The antibody in this series covered a mixed surface of helices and strands on its target, a RelE/ParE family toxin from a type II toxin-antitoxin system in Actinomycetes. The helices presented lysines, glutamines and acidic residues among hydrophobic side chains, while the strands offered aromatic rings, a proline and further acidic groups. All structures and outcomes described here were computed, and none was measured.

The target sequence: MAPPFVLAFSVEAQQTLVDLKRPQHGKKKKKVDKALKLLQDAGPGYPGLNSHKLNGLTGPGGADLWDSYVENNTPSAWRIYWVYGDNDYIFVVEIGPHK

The starting antibody variable domains: VH: QVQLVQSGAEVKKPGSSVKVSCKASGGSSRALAISWVRQAPGQGLEYLGDIELFIGTAIYNQKFKGRVTITADKSTSTAYMELSSLRSEDTAVYYCARGYGYIIGGGERLYWGQGTMVTVSS VL: DVVMTQSPLSLPVTLGQPASISCRSSQSLESDYGDTFLYWFQQRPGQSPRRLIYKVSNRDSGVPDRFSGSGSGTDFTLKISRVEAEDVGVYYCMQSDYLPATFGQGTKLEIK

This is the structural model for those sequences.
Amino acid sequence: MAPPFVLAFSVEAQQTLVDLKRPQHGKKKKKVDKALKLLQDAGPGYPGLNSHKLNGLTGPGGADLWDSYVENNTPSAWRIYWVYGDNDYIFVVEIGPHK
Amino acid sequence: QVQLVQSGAEVKKPGSSVKVSCKASGGSSRALAISWVRQAPGQGLEYLGDIELFIGTAIYNQKFKGRVTITADKSTSTAYMELSSLRSEDTAVYYCARGYGYIIGGGERLYWGQGTMVTVSS
Amino acid sequence: DVVMTQSPLSLPVTLGQPASISCRSSQSLESDYGDTFLYWFQQRPGQSPRRLIYKVSNRDSGVPDRFSGSGSGTDFTLKISRVEAEDVGVYYCMQSDYLPATFGQGTKLEIK
């Protein structure tokens, strides 16, 4: 599996993307858009994404759950939670504050 | 190959409900969403809503909120659209569509069911 | 909801001539990580809809290269460089940058 990946979004992730279009979220939207573009074009191995497999956690279809950075490591830093799909797909499960 | 097979045509009376099924077979089991669209005779396409099959959360066009219910049975890869309190203007062909992503325009591949004619007449 | 407005609604064209269909959104369709989720569908008489163009300008597999899409912001265009008899049908634009997804009213393409 190698970039570029095709991103697919859960219902929850999709709603977050729509909510981020509100003007008060402009800075967060830019950070999320940049992280998603890196995930798509460069893949999870891009150093700034700091992608981790979340040990003991699985997502849709029983696939290993991963996270990637939207923001630097702060208490409420946003992450992208995702799983590998078939071929060159990535399924984005959730986008939001670090859990 | 991905196939979407819809349930057969239905004739309904005003005030009743209809439930249309859409069975998906083939393709990836991950990242599946089923979208529902309708088309009244001689009219354009109208989006009803989506459901993501793994998480089971549905999104509705607010125009239909309260009358439309979209559900899925993950074990059979089947989505359902139920429309209640039927009116004559609900007479339409109802389509399901599948792609990678959350809605009808998602992903690089989009597959359509054959359509289900629902006729509402007294 | 985002209203998608197509023009013209009826488009009679002579075989072999170009055709152009306009689609305007009531809100700017913002790019999500470099893409705008604006789509074009074709529906031939008696058939299910078929997607032609995804993300403004990308042709689906099997779509002839005489079809092209362009635009940004609120203004988008589908062009057919040389209309063929098989192109008869209704064309719809659709956006999914905002929920719910919304279609234009359709443009009926006919051969003169």

Antibody residues carry H: for the heavy chain or L: for the light chain, and target residues have no prefix. Numbering runs sequentially along each chain, without an antibody numbering scheme. Each mutant was made from, and compared with, the current lead, which at first was the starting design.

## D to E at position L:97

Changing D to E at position L:97, in CDR-L3, left computed binding about the same, and the starting design remained the current lead. L:D97 had formed a salt bridge with K21 on a target helix and also hydrogen bonded to it through the antibody backbone. The longer glutamate kept the salt bridge and packed against the lysine, but gave up the hydrogen bond. Elsewhere, H:F54 gained contact with G59 and H:S28 lost a hydrogen bond to D86, among other shifts. Either acid seemed an adequate partner for K21.

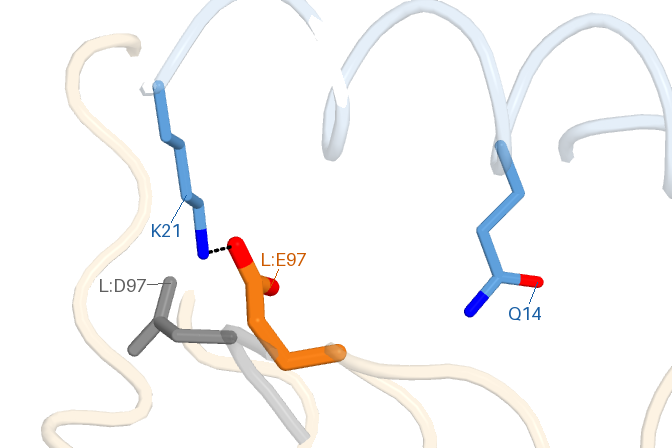
D to E at position L:97, with the old side chain in gray, the new one in orange, and target residues Q14 and K21 in blue. Only one of the repeated predictions is pictured each time, with dashes for its possible hydrogen bonds; the text goes by what most predictions agree on, which may be fewer bonds.

## I to R at position H:55

The change from I to R at position H:55, in CDR-H2, was predicted to stabilize the complex. Isoleucine had only grazed S10 and E12. Arginine lay against E12 and formed salt bridges with both that helix residue and E94 on a strand. Its long, positively charged side chain probably suited this acidic patch much better than a short hydrocarbon did. H:F54 also gained contact with G59 and H:E108 with Y89, while H:S28 lost its hydrogen bond to D86. This mutant became the current lead.

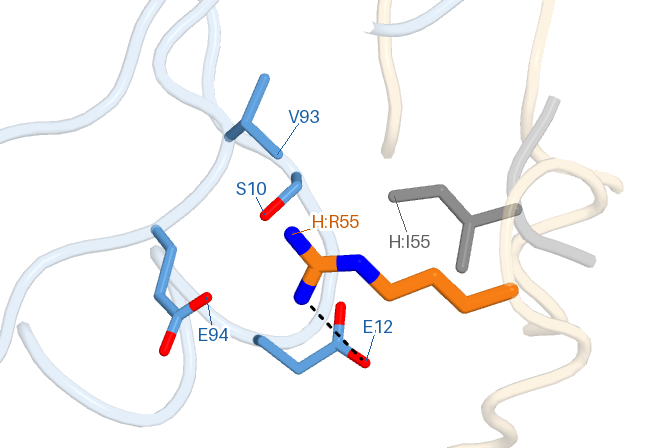
I to R at position H:55, shown with target residues S10, E12, V93 and E94.

## R to L at position H:55

Computed binding went down with R to L at position H:55. The arginine's packing on E12 and its salt bridges to E12 and E94 disappeared, and leucine found no lasting contact in their place. Like isoleucine, it apparently lacked the reach and charge to engage the glutamates. The current lead kept its arginine.

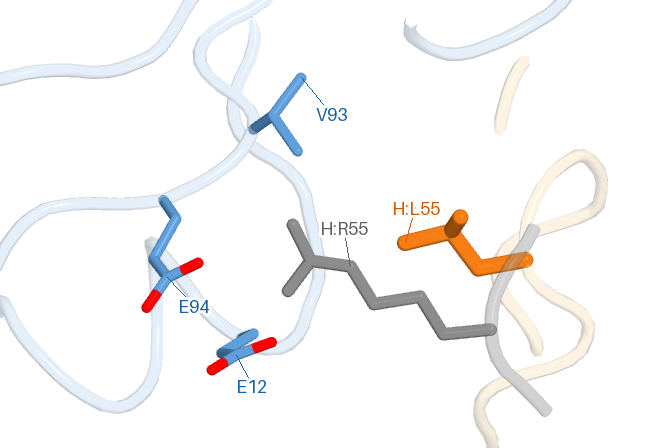
R to L at position H:55, with target residues E12, V93 and E94.

## R to P at position H:55

R to P at position H:55 was computed to be strongly unfavorable and was not kept. Proline also lost the interactions with E12 and E94 and made no consistent contact of its own. On the light chain, L:F37 gained contact with Q14 and L:L99 lost contact with V18. The larger penalty than for leucine may reflect proline's restricted backbone straining CDR-H2, though the contacts alone did not establish that.

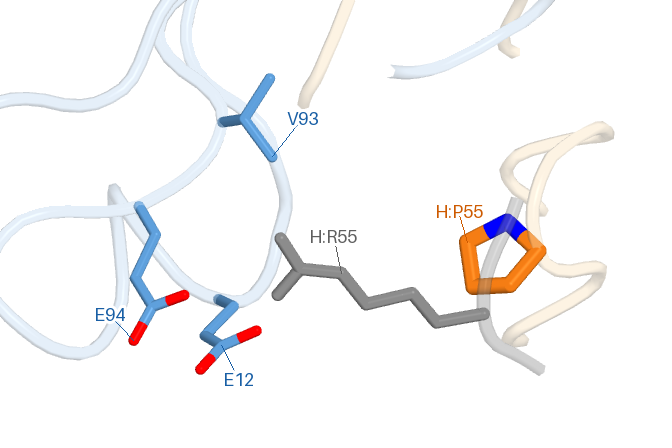
Target residues E12, V93 and E94 beside the change from R to P at position H:55.

## K to L at position L:55

In CDR-L2, K to L at position L:55 was predicted to destabilize the complex severely, so the lysine stayed. L:K55 had donated a hydrogen bond to the backbone of L7 on a target strand, something a leucine side chain cannot do. The mutant could not be placed on the target with confidence, which left its contacts unknown. Loss of that hydrogen bond was therefore only a plausible explanation.

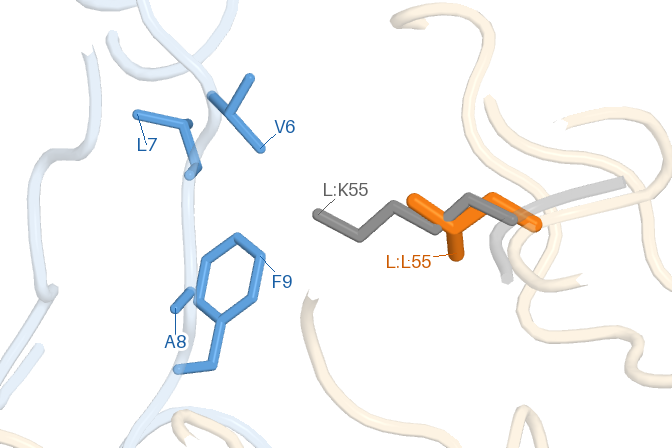
K to L at position L:55, with target residues V6, L7, A8 and F9.

## S to Y at position L:96

The mutant with S to Y at position L:96, in CDR-L3, had lower computed binding and was set aside. Serine and tyrosine both hydrogen bonded to Q14 through their backbone, so the large ring added no contact. Across the interface, H:R55 stopped packing against E12. The extra bulk may have shifted the fit, but the local contacts did not explain the result.

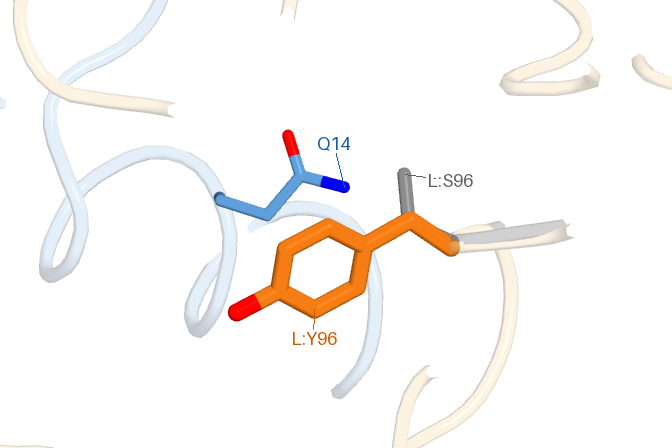
S to Y at position L:96, shown with target residue Q14.

## G to L at position H:101

G to L at position H:101, in CDR-H3, was computed to be unfavorable, and the current lead stood. Glycine had only brushed A8 and F91 on the target's strands. Leucine packed against A8, while H:L32 gained contact with F91 and L:L99 with Q15. These added contacts did not account for the decline. The loop may have needed glycine's small size or its freedom to adopt unusual backbone angles.

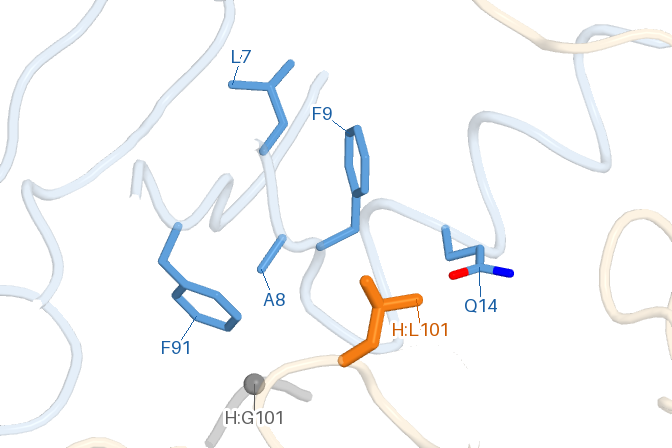
G to L at position H:101, with target residues L7, A8, F9, Q14 and F91.

## G to V at position H:101

With G to V at position H:101, computed binding again went down. Valine replaced glycine's glancing contacts with packing on A8, and H:F54 picked up V93. Two hydrophobic side chains of different size had now reached A8 without benefit, which supported the idea that this part of the loop was better off without a side chain. Glycine was retained.

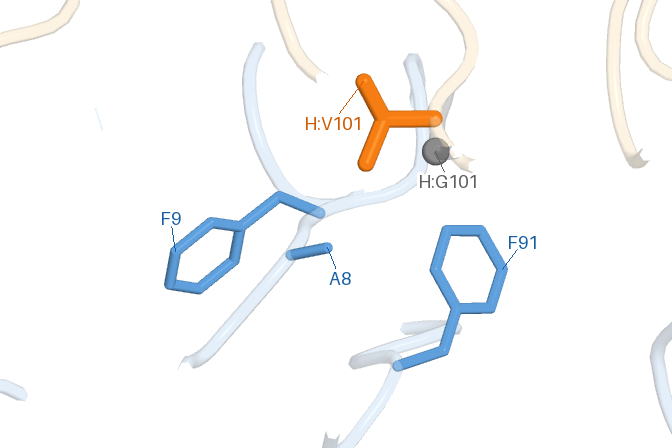
G to V at position H:101, with target residues A8, F9 and F91.

## G to W at position H:107

Further along CDR-H3, G to W at position H:107 was predicted to destabilize the complex and was dropped. Glycine had sat at the fringe of A8 and Y89. Tryptophan, for all its surface area, settled against no target residue, although H:S28 regained its hydrogen bond to D86. The bulky ring probably disturbed the loop without offering any packing in return.

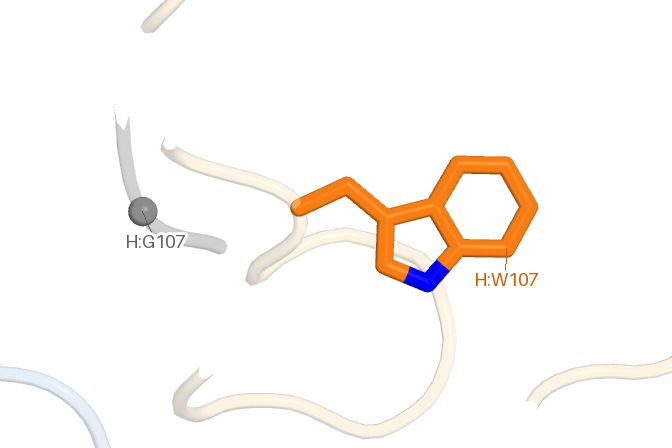
G to W at position H:107, with the old antibody laid onto the new pose and no target residue near enough to be drawn.

## Y to R at position L:33

Changing Y to R at position L:33, in CDR-L1, lowered computed binding. The tyrosine had nestled between strand residues L7 and F9 and helix residues D33, L36 and K37. Arginine held on to only D33 and L36, and formed no salt bridge with the aspartate. A new hydrogen bond from the H:G107 backbone to Y89 did not make up the difference. This partly hydrophobic site appeared to prefer a broad ring to a flexible charged chain, and the tyrosine stayed.

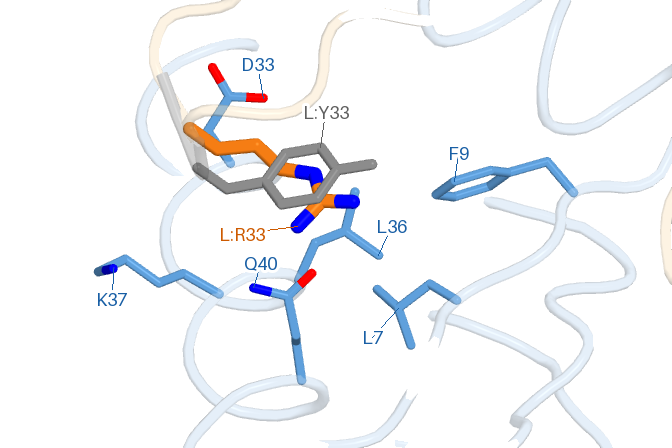
Y to R at position L:33, among target residues L7, F9, D33, L36, K37 and Q40.

## R to F at position H:55

R to F at position H:55 was computed to be unfavorable, leaving the current lead in place. Phenylalanine did find a partner, packing against V93, but it gave up the arginine's interactions with E12 and E94. H:E108 also lost contact with Y89. Hydrophobic packing here seemed a poor trade for complementary charge.

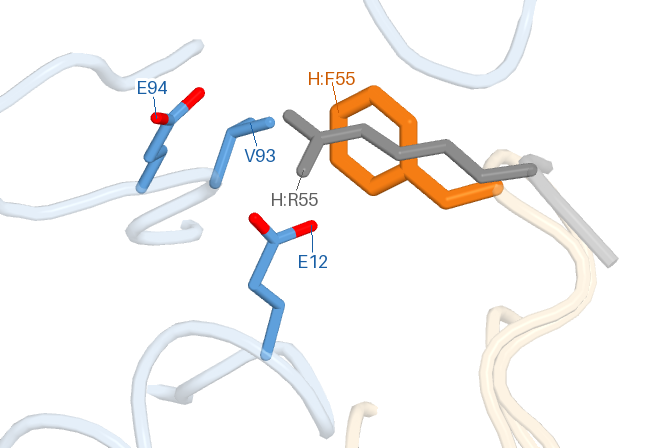
R to F at position H:55, shown with target residues E12, V93 and E94.

## S to P at position L:31

Computed binding went up with S to P at position L:31, in CDR-L1. Serine had made only marginal contact with K29 and D33, whereas the proline's backbone accepted a hydrogen bond from K29. Its neighbor L:E30 also came into play, packing against K21 and K29 and hydrogen bonding to K21 through its own backbone. Proline may have held the loop in a shape that suited these helix lysines. The mutant, which also carried H:R55, became the current lead.

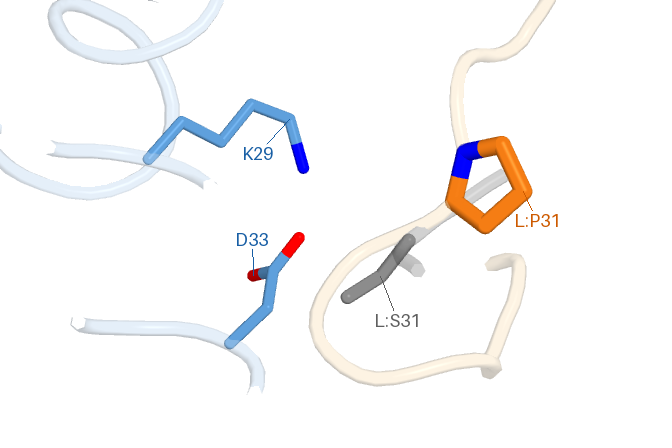
S to P at position L:31, with target residues K29 and D33.

## R to M at position H:55

The change from R to M at position H:55 was predicted to destabilize the complex and was not carried forward. In the current lead, arginine hydrogen bonded to the backbone of V93 as well as engaging E12 and E94. Methionine merely skimmed P60 and V93. CDR-H3 loosened too: H:Y100 lost contacts with G85 and the D86 backbone, and H:Y102 lost a backbone-to-backbone hydrogen bond with F9. A long, flexible side chain was apparently not enough without the charged tip.

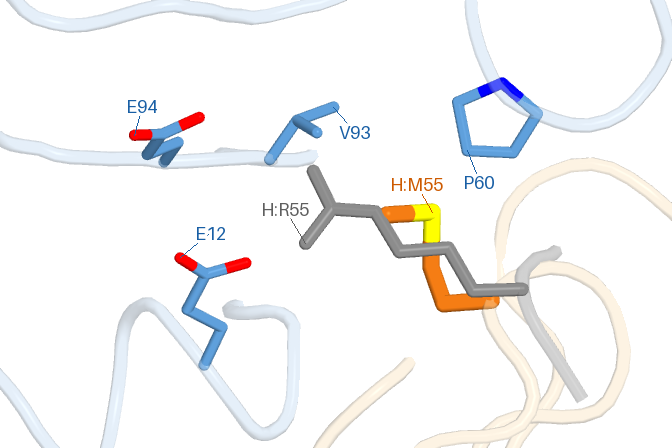
R to M at position H:55, with target residues E12, P60, V93 and E94.

## F to S at position L:37

F to S at position L:37, in CDR-L1, sent computed binding down. The phenylalanine had rested against F9, Q14 and L17, spanning a strand and a helix, while serine kept no regular contact with the target. Nearby, L:E30 lost its packing on K29 and L:D32 its packing on L17. The ring probably both covered a hydrophobic patch and supported the rest of the loop. It stayed in the current lead.

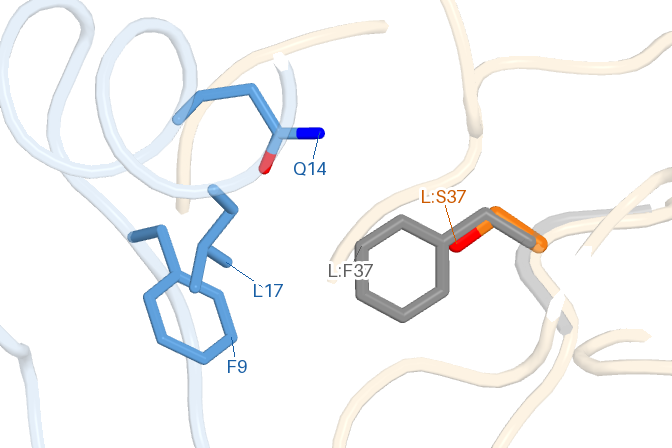
F to S at position L:37, shown with target residues F9, Q14 and L17.

## L to Y at position H:32

In CDR-H1, L to Y at position H:32 was computed to be favorable, and this mutant became the current lead. Tyrosine packed against P60 and F91, just as leucine had. Elsewhere, L:S96 gained a side-chain hydrogen bond to Q14 and H:Y100 lost contact with G85. With the local partners unchanged, the cause was uncertain, but aromatic rings often fit well against proline and phenylalanine.

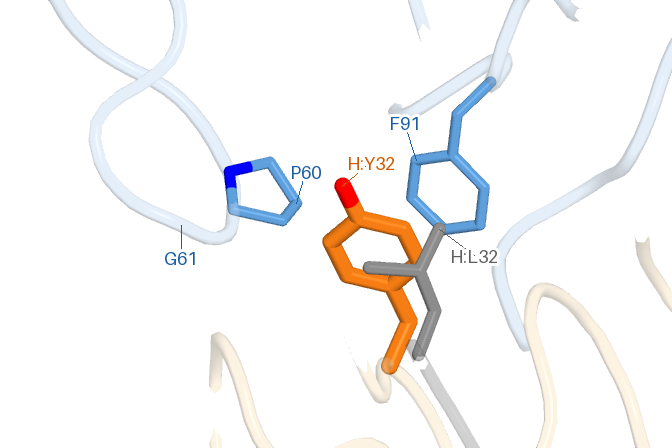
L to Y at position H:32, with target residues P60, G61 and F91.

## Y to M at position L:33

Y to M at position L:33 was predicted to destabilize the complex, so the tyrosine was kept. Methionine preserved the packing on L7, F9 and L36, along with a hydrogen bond from its backbone to D33, but no longer packed on D33, K37 or Q40. Among other shifts, H:Y102 gained contact with F9, while H:R55 lost its packing on E12 and its hydrogen bond to V93. Arginine and methionine had each covered only part of this site, suggesting that tyrosine's advantage lay in spanning both its hydrophobic and polar parts.

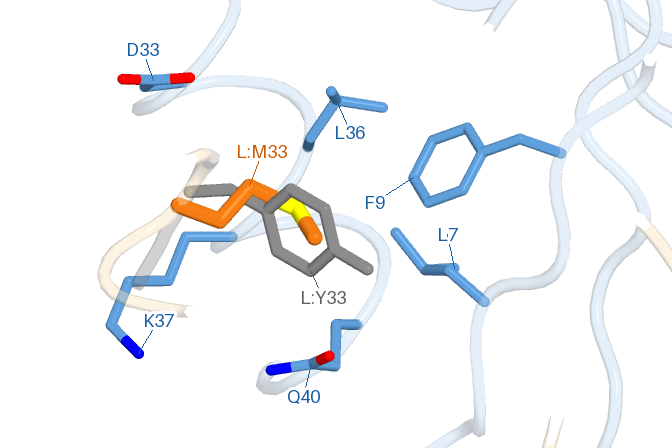
Y to M at position L:33, among target residues L7, F9, D33, L36, K37 and Q40.

## What the predictions favored

The best design of the series combined I to R at position H:55, S to P at position L:31 and L to Y at position H:32. Its computed binding was far better than that of the starting design, and its interface was predicted with confidence.

Its sequence: VH: QVQLVQSGAEVKKPGSSVKVSCKASGGSSRAYAISWVRQAPGQGLEYLGDIELFRGTAIYNQKFKGRVTITADKSTSTAYMELSSLRSEDTAVYYCARGYGYIIGGGERLYWGQGTMVTVSS VL: DVVMTQSPLSLPVTLGQPASISCRSSQSLEPDYGDTFLYWFQQRPGQSPRRLIYKVSNRDSGVPDRFSGSGSGTDFTLKISRVEAEDVGVYYCMQSDYLPATFGQGTKLEIK

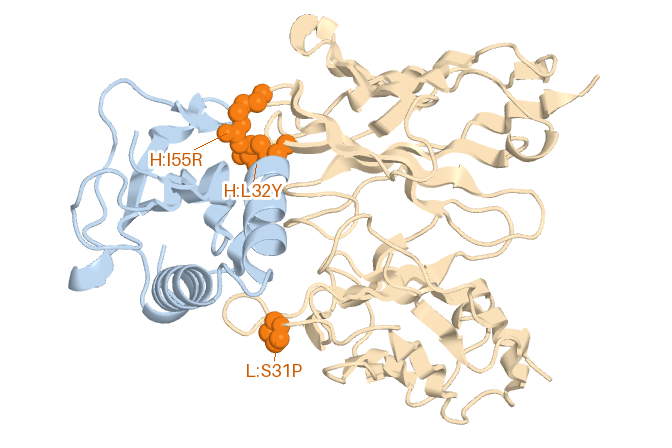
The whole final complex, with the target in pale blue, the antibody in pale orange, and the side chains that differ from the start as orange spheres.

On the heavy chain, the predictions favored arginine at H:55, where a long, positive side chain could pair with E12 and E94. Every uncharged residue tried there fared worse. They also favored tyrosine over leucine at H:32, against P60 and F91, and glycine at H:101 and H:107.

On the light chain, they favored aromatic residues where the target's strand met its helices: tyrosine at L:33, reaching from L7 and F9 to K37 and Q40, and phenylalanine at L:37, over F9, Q14 and L17. Proline was preferred at L:31 beside K29, as was lysine at L:55, within hydrogen-bonding reach of the L7 backbone. Either acid at L:97 served as a partner for K21.

By these predictions, the changes to avoid were removing the positive side chains at H:55 or L:55, replacing the CDR-L1 rings, and adding bulk at H:101, H:107 or L:96. Proline depended on its setting, being computed to help at L:31 and to be strongly unfavorable at H:55.